# Fitting a nanobody to a BON domain-containing protein

The starting design is a nanobody that sets all three of its CDR loops against a BON domain-containing protein from Actinomycetota.

Target sequence: MSDMANTAIDDRASAERVREHADELRAAAHEIGVTDVRLLDNGVVVVHSDDPGYRHVIALVGRARDIVGSYVHVITDDVPAAVGAPPL

Starting nanobody: QVQLVESGGGLVQSGDSLRLSCTASGRTSRPLYTGWYRQAPGKRRELVADIDIFGYTSYADSVKGRFTISRDNTKDTVYLQMNSLKPEDTAVYYCNANYIGSPDDYWGKGTQVTVSS

Backbone model:
């Protein structure tokens, strides 16, 4: 059964699936204007964004769904969960 | 800080319809993602349908054409319309959501759907 959650119940796209698309995701992030793209073990993407309204994060969520084929959750680097996330 | 409450489950016969609702409280922003999952006893939880902040939807192959996910922006509620129900749809249905600024998943406690032949 292929589904969007290849991992535990708290994930949508697995980190493995996200890494398979790393080049495309980094390119999309650059086009949108978010930087410092990183990836948590649970498949959540971390970015740095100067946009206080989260418009760039929302745009990347849309692009990432198109690229990966399933929902990819994206957060900004200003939360504790983002600390230590390695580069994508 | 967010509570998700599912409703609309019940016991129905094969061929019947049900509409499930997932209502969020405790947060003022719209979720980036809401998904309906189901789990039958002894089986893994599986994605049934989801909807993102843009309104794009996806469906498991087993429910395509029978189930429809939708959102009411004014009620903080996401619906799953389930038509042509089959005994194989018997499961506990859970809603799941992700929000801006949070790495956490939020899950409801689930609602039982039982479809008899």
């Amino acid at each position: 059964m292929s589904d969007m959650a290849n991992t535990a119940i708290d994930d949508r796209a697995s980190a493995e699936r996200v890494r398979e698309h790393a080049d495309e995701l980094r390119a999309a992030a650059h086009e949108i204007g978010v930087t410092d793209v990183r990836l948590l073990d649970n498949g959540v993407v971390v970015v740095h964004s100067d946009d206080p309204g989260y418009r760039h994060v929302i745009a990347l969520v849309g692009r990432a769904r198109d690229i990966v084929g399933s929902y990819v959750h994206v957060i900004t680097d200003d939360v504790p969960a983002a600390v230590g996330a390695p580069p994508l | 800080q967010v509570q998700l409450v599912e409703s609309g489950g019940g016991l129905v016969q094969s061929g019947d319809s049900l509409r499930l609702s997932c209502t969020a409280s405790g947060r003022t922003s719209r979720p980036l993602y809401t998904g309906w999952y189901r789990q039958a006893p002894g089986k893994r939880r599986e994605l049934v349908a989801d909807i993102d902040i843009f309104g794009y939807t996806s469906y498991a192959d087993s429910v395509k054409g029978r189930f429809t996910i939708s959102r009411d922006n004014t009620k903080d509620t996401v619906y799953l319309q389930m038509n042509s129900l089959k005994p194989e749809d018997t499961a506990v249905y859970y809603c799941n959501a992700n929000y801006i600024g949070s790495p956490d998943d939020y899950w409801g406690k689930g609602t039982q759907v039982t479809v008899s032949s």

Every structure and every change in binding described here comes from a computed model of the interface, not from measurement. Residues are numbered sequentially along each chain, without an antibody numbering scheme.

In CDR1, Tyr33 rests against target Arg12 and Tyr71. CDR2 surrounds target Arg65 with salt bridges from Asp50 and Asp52 and a hydrogen bond from Ser58, while Ile53 and Phe54 cover the target helix around Ile58. In CDR3, Asn98 and Asp105 engage target Arg12, Ile100 meets target Tyr54 and Ile58, and Pro103 touches target Ile75 and Ala81.

Each trial makes one replacement in the parent sequence, the best nanobody so far, and is judged against it.

## The hydrophobic patch and the surface around target Tyr71

Trial 1 changes isoleucine 100 to tyrosine, and predicted affinity falls. Isoleucine lies against target Tyr54 and Ile58, but the variant cannot be placed reliably on the target, so its contacts offer no explanation.

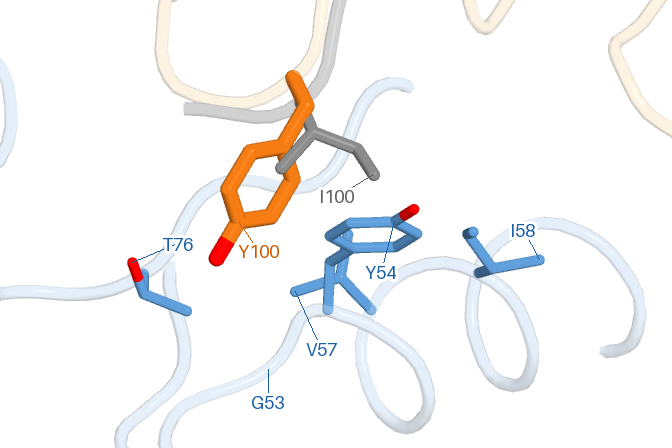
Isoleucine 100 (gray) to tyrosine (orange), with target residues including Tyr54, Val57 and Ile58 in blue. In every panel, a dashed line is a polar contact in that particular model; the text follows the consensus of the predictions, so the two can differ.

Trial 2, tyrosine 33 to aspartate, leaves predicted affinity about level. Aspartate keeps the contact with target Tyr71 and forms a salt bridge to target Arg65, while binder Asp105 loses its bridge to target Arg12. Gain and loss may cancel, and the parent sequence stays.

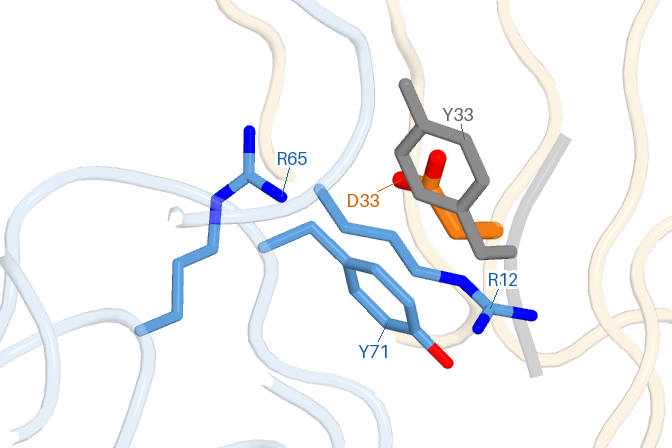
Tyrosine 33 to aspartate, with target Arg12, Arg65 and Tyr71.

Trial 3 changes tyrosine 33 to arginine and gives a far better predicted binder. Arginine still lies against target Tyr71, but sits near the like charge of target Arg12, which loses its hydrogen bond to binder Asn98. The benefit may arise elsewhere: binder Leu32 now meets target Tyr71, and framework Tyr37 touches and hydrogen-bonds to target Asp11. Arg33 enters the parent sequence.

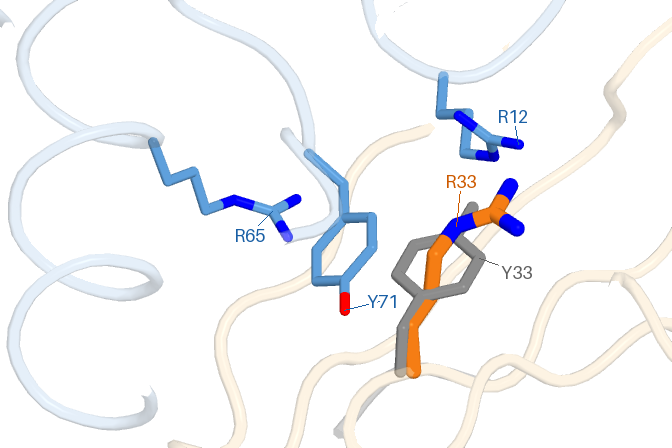
Tyrosine 33 to arginine, with target Arg12, Arg65 and Tyr71.

In trial 4, leucine 32 to tyrosine, predicted affinity falls sharply. The side chain leaves target Tyr71 for Val57, Ile58, Val61 and His73. The nanobody shifts, and framework contacts with target Asp11 are lost, suggesting that the large ring fits only at the expense of the wider interface.

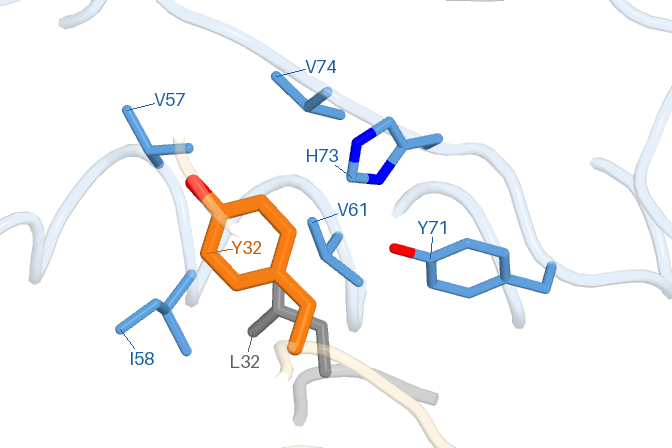
Leucine 32 to tyrosine, with target Val57, Ile58, Val61, Tyr71 and His73.

## Along the target helix

Trial 5 changes tyrosine 56 to phenylalanine, with essentially no effect on predicted affinity. The ring moves from target Arg65 to Met4, so the hydroxyl appears dispensable. The parent sequence keeps Tyr56.

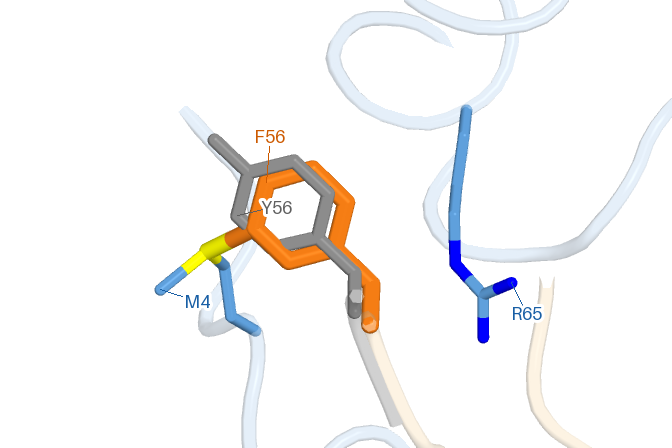
Tyrosine 56 to phenylalanine, with target Met4 and Arg65.

With trial 6, isoleucine 100 to phenylalanine, predicted affinity rises. The ring retains target Tyr54 and Ile58 and also reaches Val57, while binder Asp52 gains contact with target Tyr71. A broad nonpolar face seems to suit this patch, and the earlier tyrosine result may reflect the cost of adding a hydroxyl. Phe100 is carried forward.

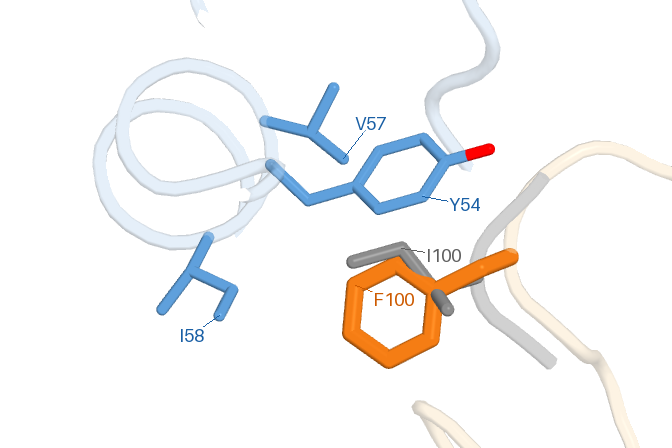
Isoleucine 100 to phenylalanine, with target Tyr54, Val57 and Ile58.

Trial 7, phenylalanine 54 to valine, yields a better predicted binder. Valine only grazes target Ile58 and Gly62, which the ring covered. However, binder Ile53 gains contact with target Ile58, and binder Leu32 with target Val57, so removing bulk may let other residues settle onto the helix. Val54 joins the parent sequence.

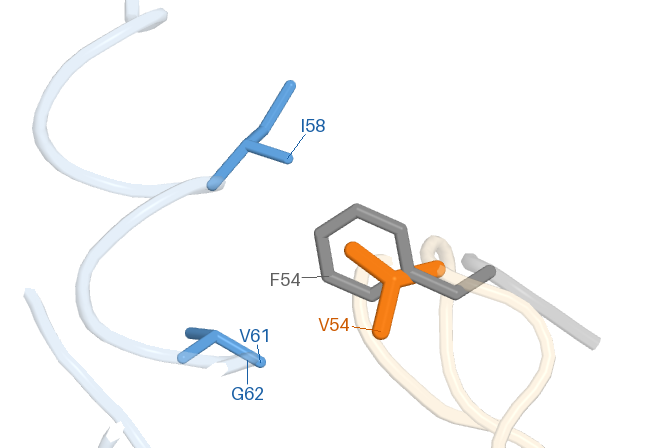
Phenylalanine 54 to valine, with target Ile58, Val61 and Gly62.

## The CDR1 and CDR3 contact surface

Trial 8 changes arginine 33 to lysine, and predicted affinity falls steeply. Lysine keeps target Tyr71 and forms a salt bridge to target Asp11, but the nanobody moves. Binder Asp50 approaches the like charge of that same aspartate, and binder Asp105 loses its bridge to target Arg12. Positive charge alone seems insufficient; arginine's reach or flat guanidinium group may matter.

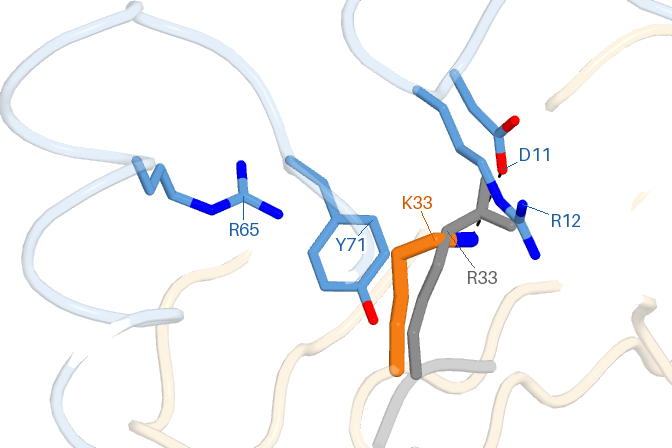
Arginine 33 to lysine, with target Asp11, Arg12, Arg65 and Tyr71.

Trial 9, phenylalanine 100 to leucine, produces a much poorer predicted binder. Leucine touches target Tyr54 and Val57 but misses Ile58, and binder Leu32 and Leu47 also lose contacts. The smaller side chain probably cannot span the patch as the ring does.

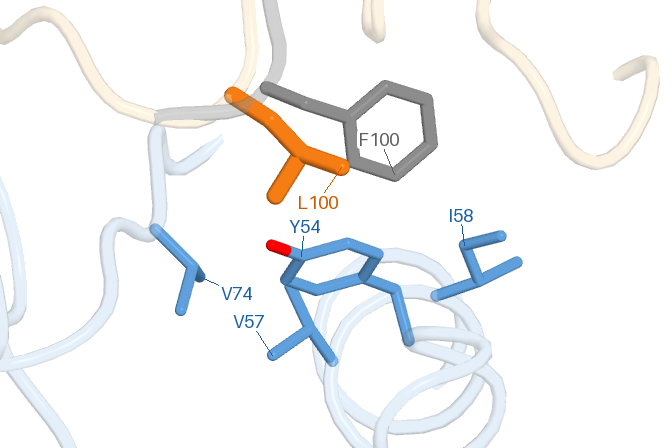
Phenylalanine 100 to leucine, with target Tyr54, Val57 and Ile58.

In trial 10, leucine 32 to serine, predicted affinity holds roughly steady. Serine trades nonpolar contact with target Val57 for hydrogen bonds to target Tyr71 and His73, apparently an even exchange. Leu32 remains in the parent sequence.

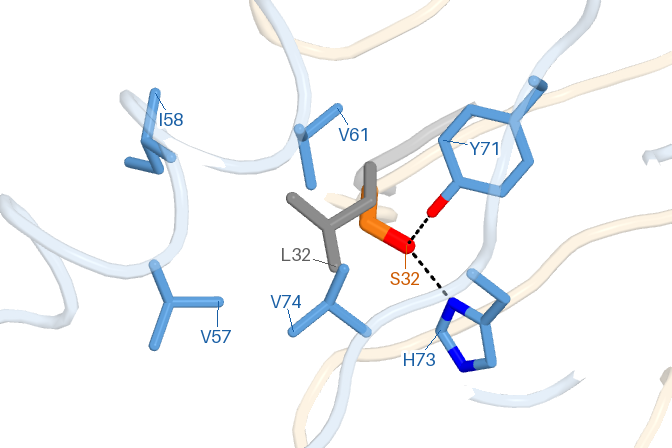
Leucine 32 to serine, with target Val57, Tyr71 and His73.

Trial 11 changes asparagine 98 to aspartate, and the result is a far poorer predicted binder. Aspartate stays against target Tyr71 and His73 and adds a salt bridge to target Arg12. Meanwhile, binder Arg33 parts from target Arg12, binder Leu47 from target Asp10, and binder Asp52 from target Tyr71. The new charge pair may disturb an arrangement worth more than it contributes.

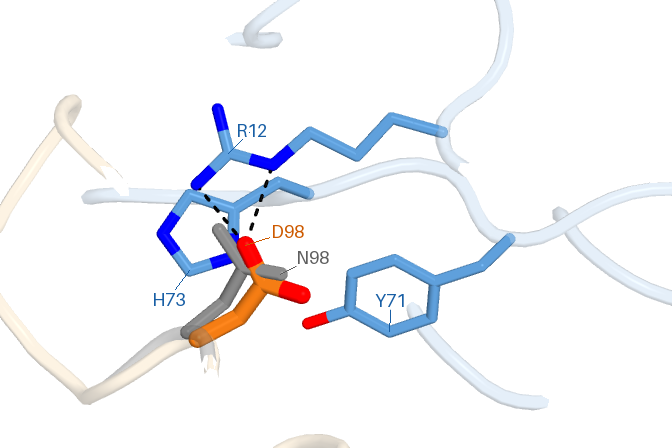
Asparagine 98 to aspartate, with target Arg12, Tyr71 and His73.

With trial 12, leucine 32 to histidine, predicted affinity falls. Histidine gives up target Val57 and only brushes target Tyr71 and His73, while binder Phe100 loses target Ile58. New CDR3 contacts elsewhere apparently do not make up for the reduced cover of the helix.

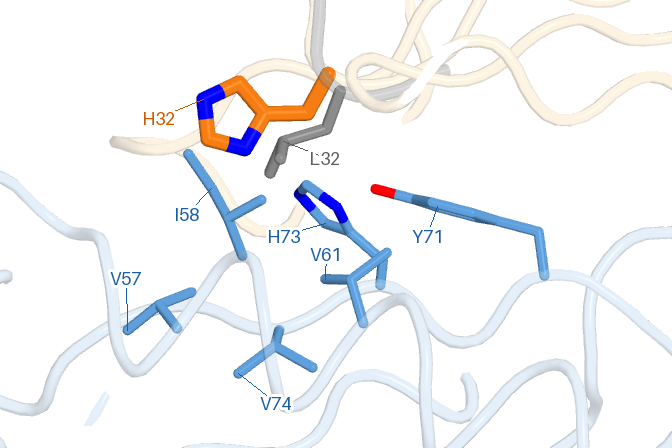
Leucine 32 to histidine, with target Val57, Ile58, Tyr71 and His73.

Trial 13, asparagine 98 to glutamine, gives a poorer predicted binder. The longer amide keeps target Tyr71 and His73 and extends to target Arg12, which is no longer near binder Arg33. As with aspartate, the extra contact may unsettle the surroundings of Arg12.

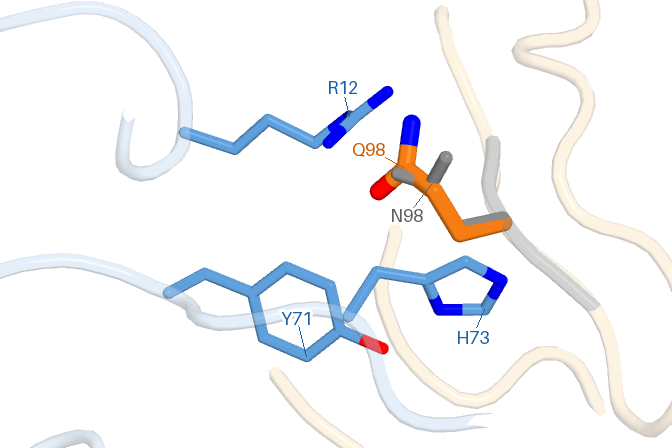
Asparagine 98 to glutamine, with target Arg12, Tyr71 and His73.

## From the target strands to Arg65

Trial 14 changes proline 103 to tyrosine, and predicted affinity falls a long way. Proline touches target Ala81; tyrosine adds target Leu40, Val44 and Asn42, with a hydrogen bond to the last. Yet the backbone hydrogen bond between binder Tyr99 and target His73 disappears, as does binder Leu47's contact with target Asp10. Proline's rigid ring may hold CDR3 in a useful shape.

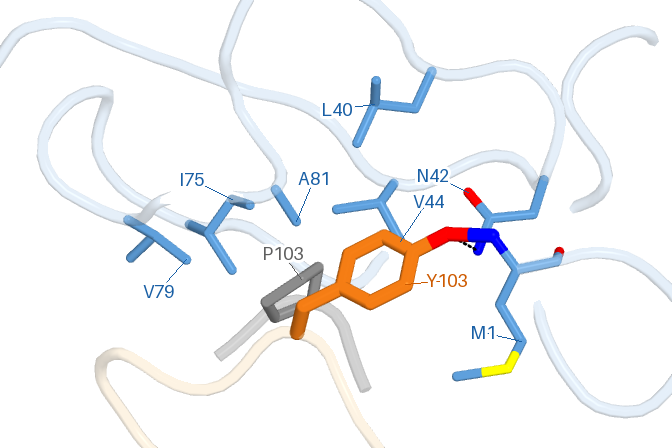
Proline 103 to tyrosine, with target Leu40, Asn42, Val44 and Ala81.

In trial 15, leucine 32 to valine, the variant is a poorer predicted binder. Valine meets target Tyr71 instead of Val57, and binder Leu47 loses target Asp10. It seems to offer neither leucine's reach nor serine's compensating hydrogen bonds.

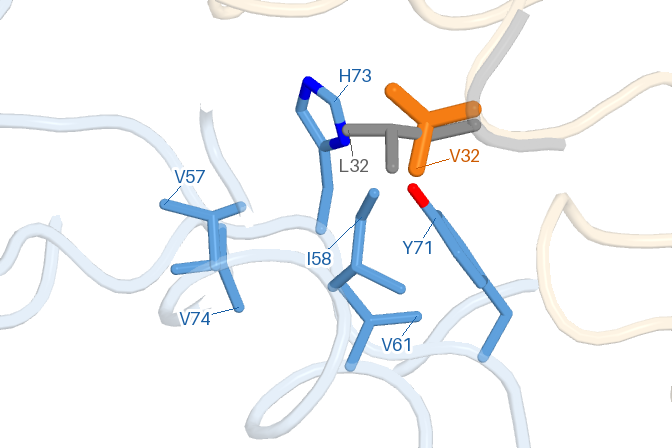
Leucine 32 to valine, with target Val57, Tyr71 and His73.

Trial 16 changes aspartate 52 to tyrosine, and predicted affinity falls. The ring lies against target Val61, Arg65 and Tyr71, but a hydrogen bond replaces the salt bridge to Arg65, and framework contacts with target Asp11 are lost. Both the missing charge and the added bulk may contribute.

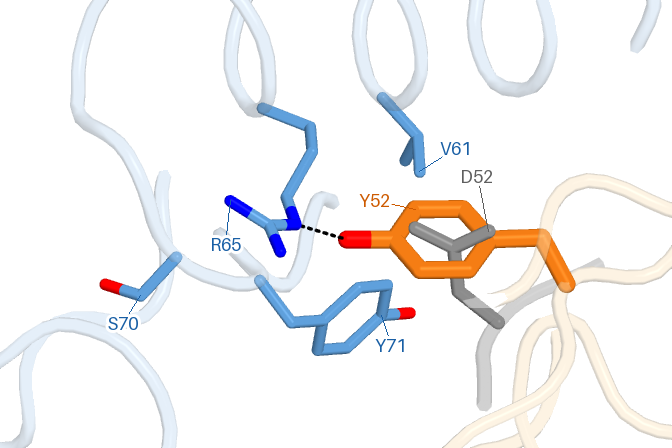
Aspartate 52 to tyrosine, with target Val61, Arg65 and Tyr71.

## The whole interface

The best design combines tyrosine 33 to arginine, isoleucine 100 to phenylalanine and phenylalanine 54 to valine. It is a far better predicted binder than the starting nanobody, and its interface is modelled with confidence.

Final nanobody: QVQLVESGGGLVQSGDSLRLSCTASGRTSRPLRTGWYRQAPGKRRELVADIDIVGYTSYADSVKGRFTISRDNTKDTVYLQMNSLKPEDTAVYYCNANYFGSPDDYWGKGTQVTVSS

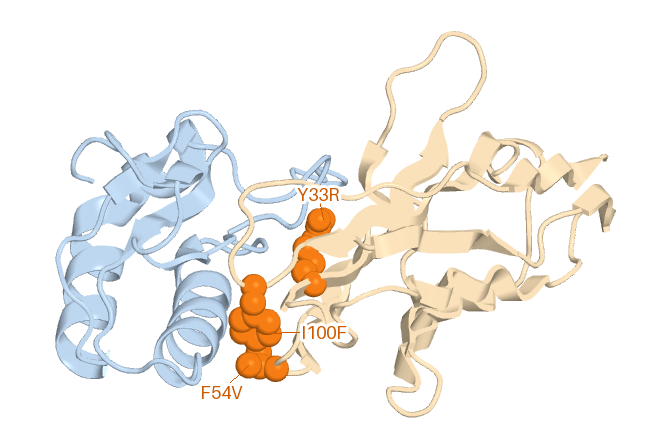
The final complex, with the target pale blue, the nanobody pale orange and the replaced side chains as orange spheres.

On the target's hydrophobic patch of Tyr54, Val57 and Ile58, the predictions favor phenylalanine at binder position 100, supported by Ile53 and a compact valine at 54. Binder position 32 accepts a leucine that reaches the helix or a serine that makes hydrogen bonds, whereas valine and the rings tried fare worse.

On the polar surface, they favor arginine specifically at binder position 33 and a short, neutral asparagine at 98, both against target Tyr71. Aspartate at binder position 52 pairs with target Arg65, joined by binder Asp50 and Ser58. Binder Asp105 pairs with target Arg12, and framework Tyr37 and Leu47 meet the target loop around Asp11, although these supporting positions are not tested directly.

The predictions argue against lysine at 33, leucine or tyrosine at 100, and tyrosine in place of Asp52 or Pro103. Several of the poorer variants gain a salt bridge or extra packing while giving up contacts elsewhere, so each replacement is best judged by its effect on the whole interface.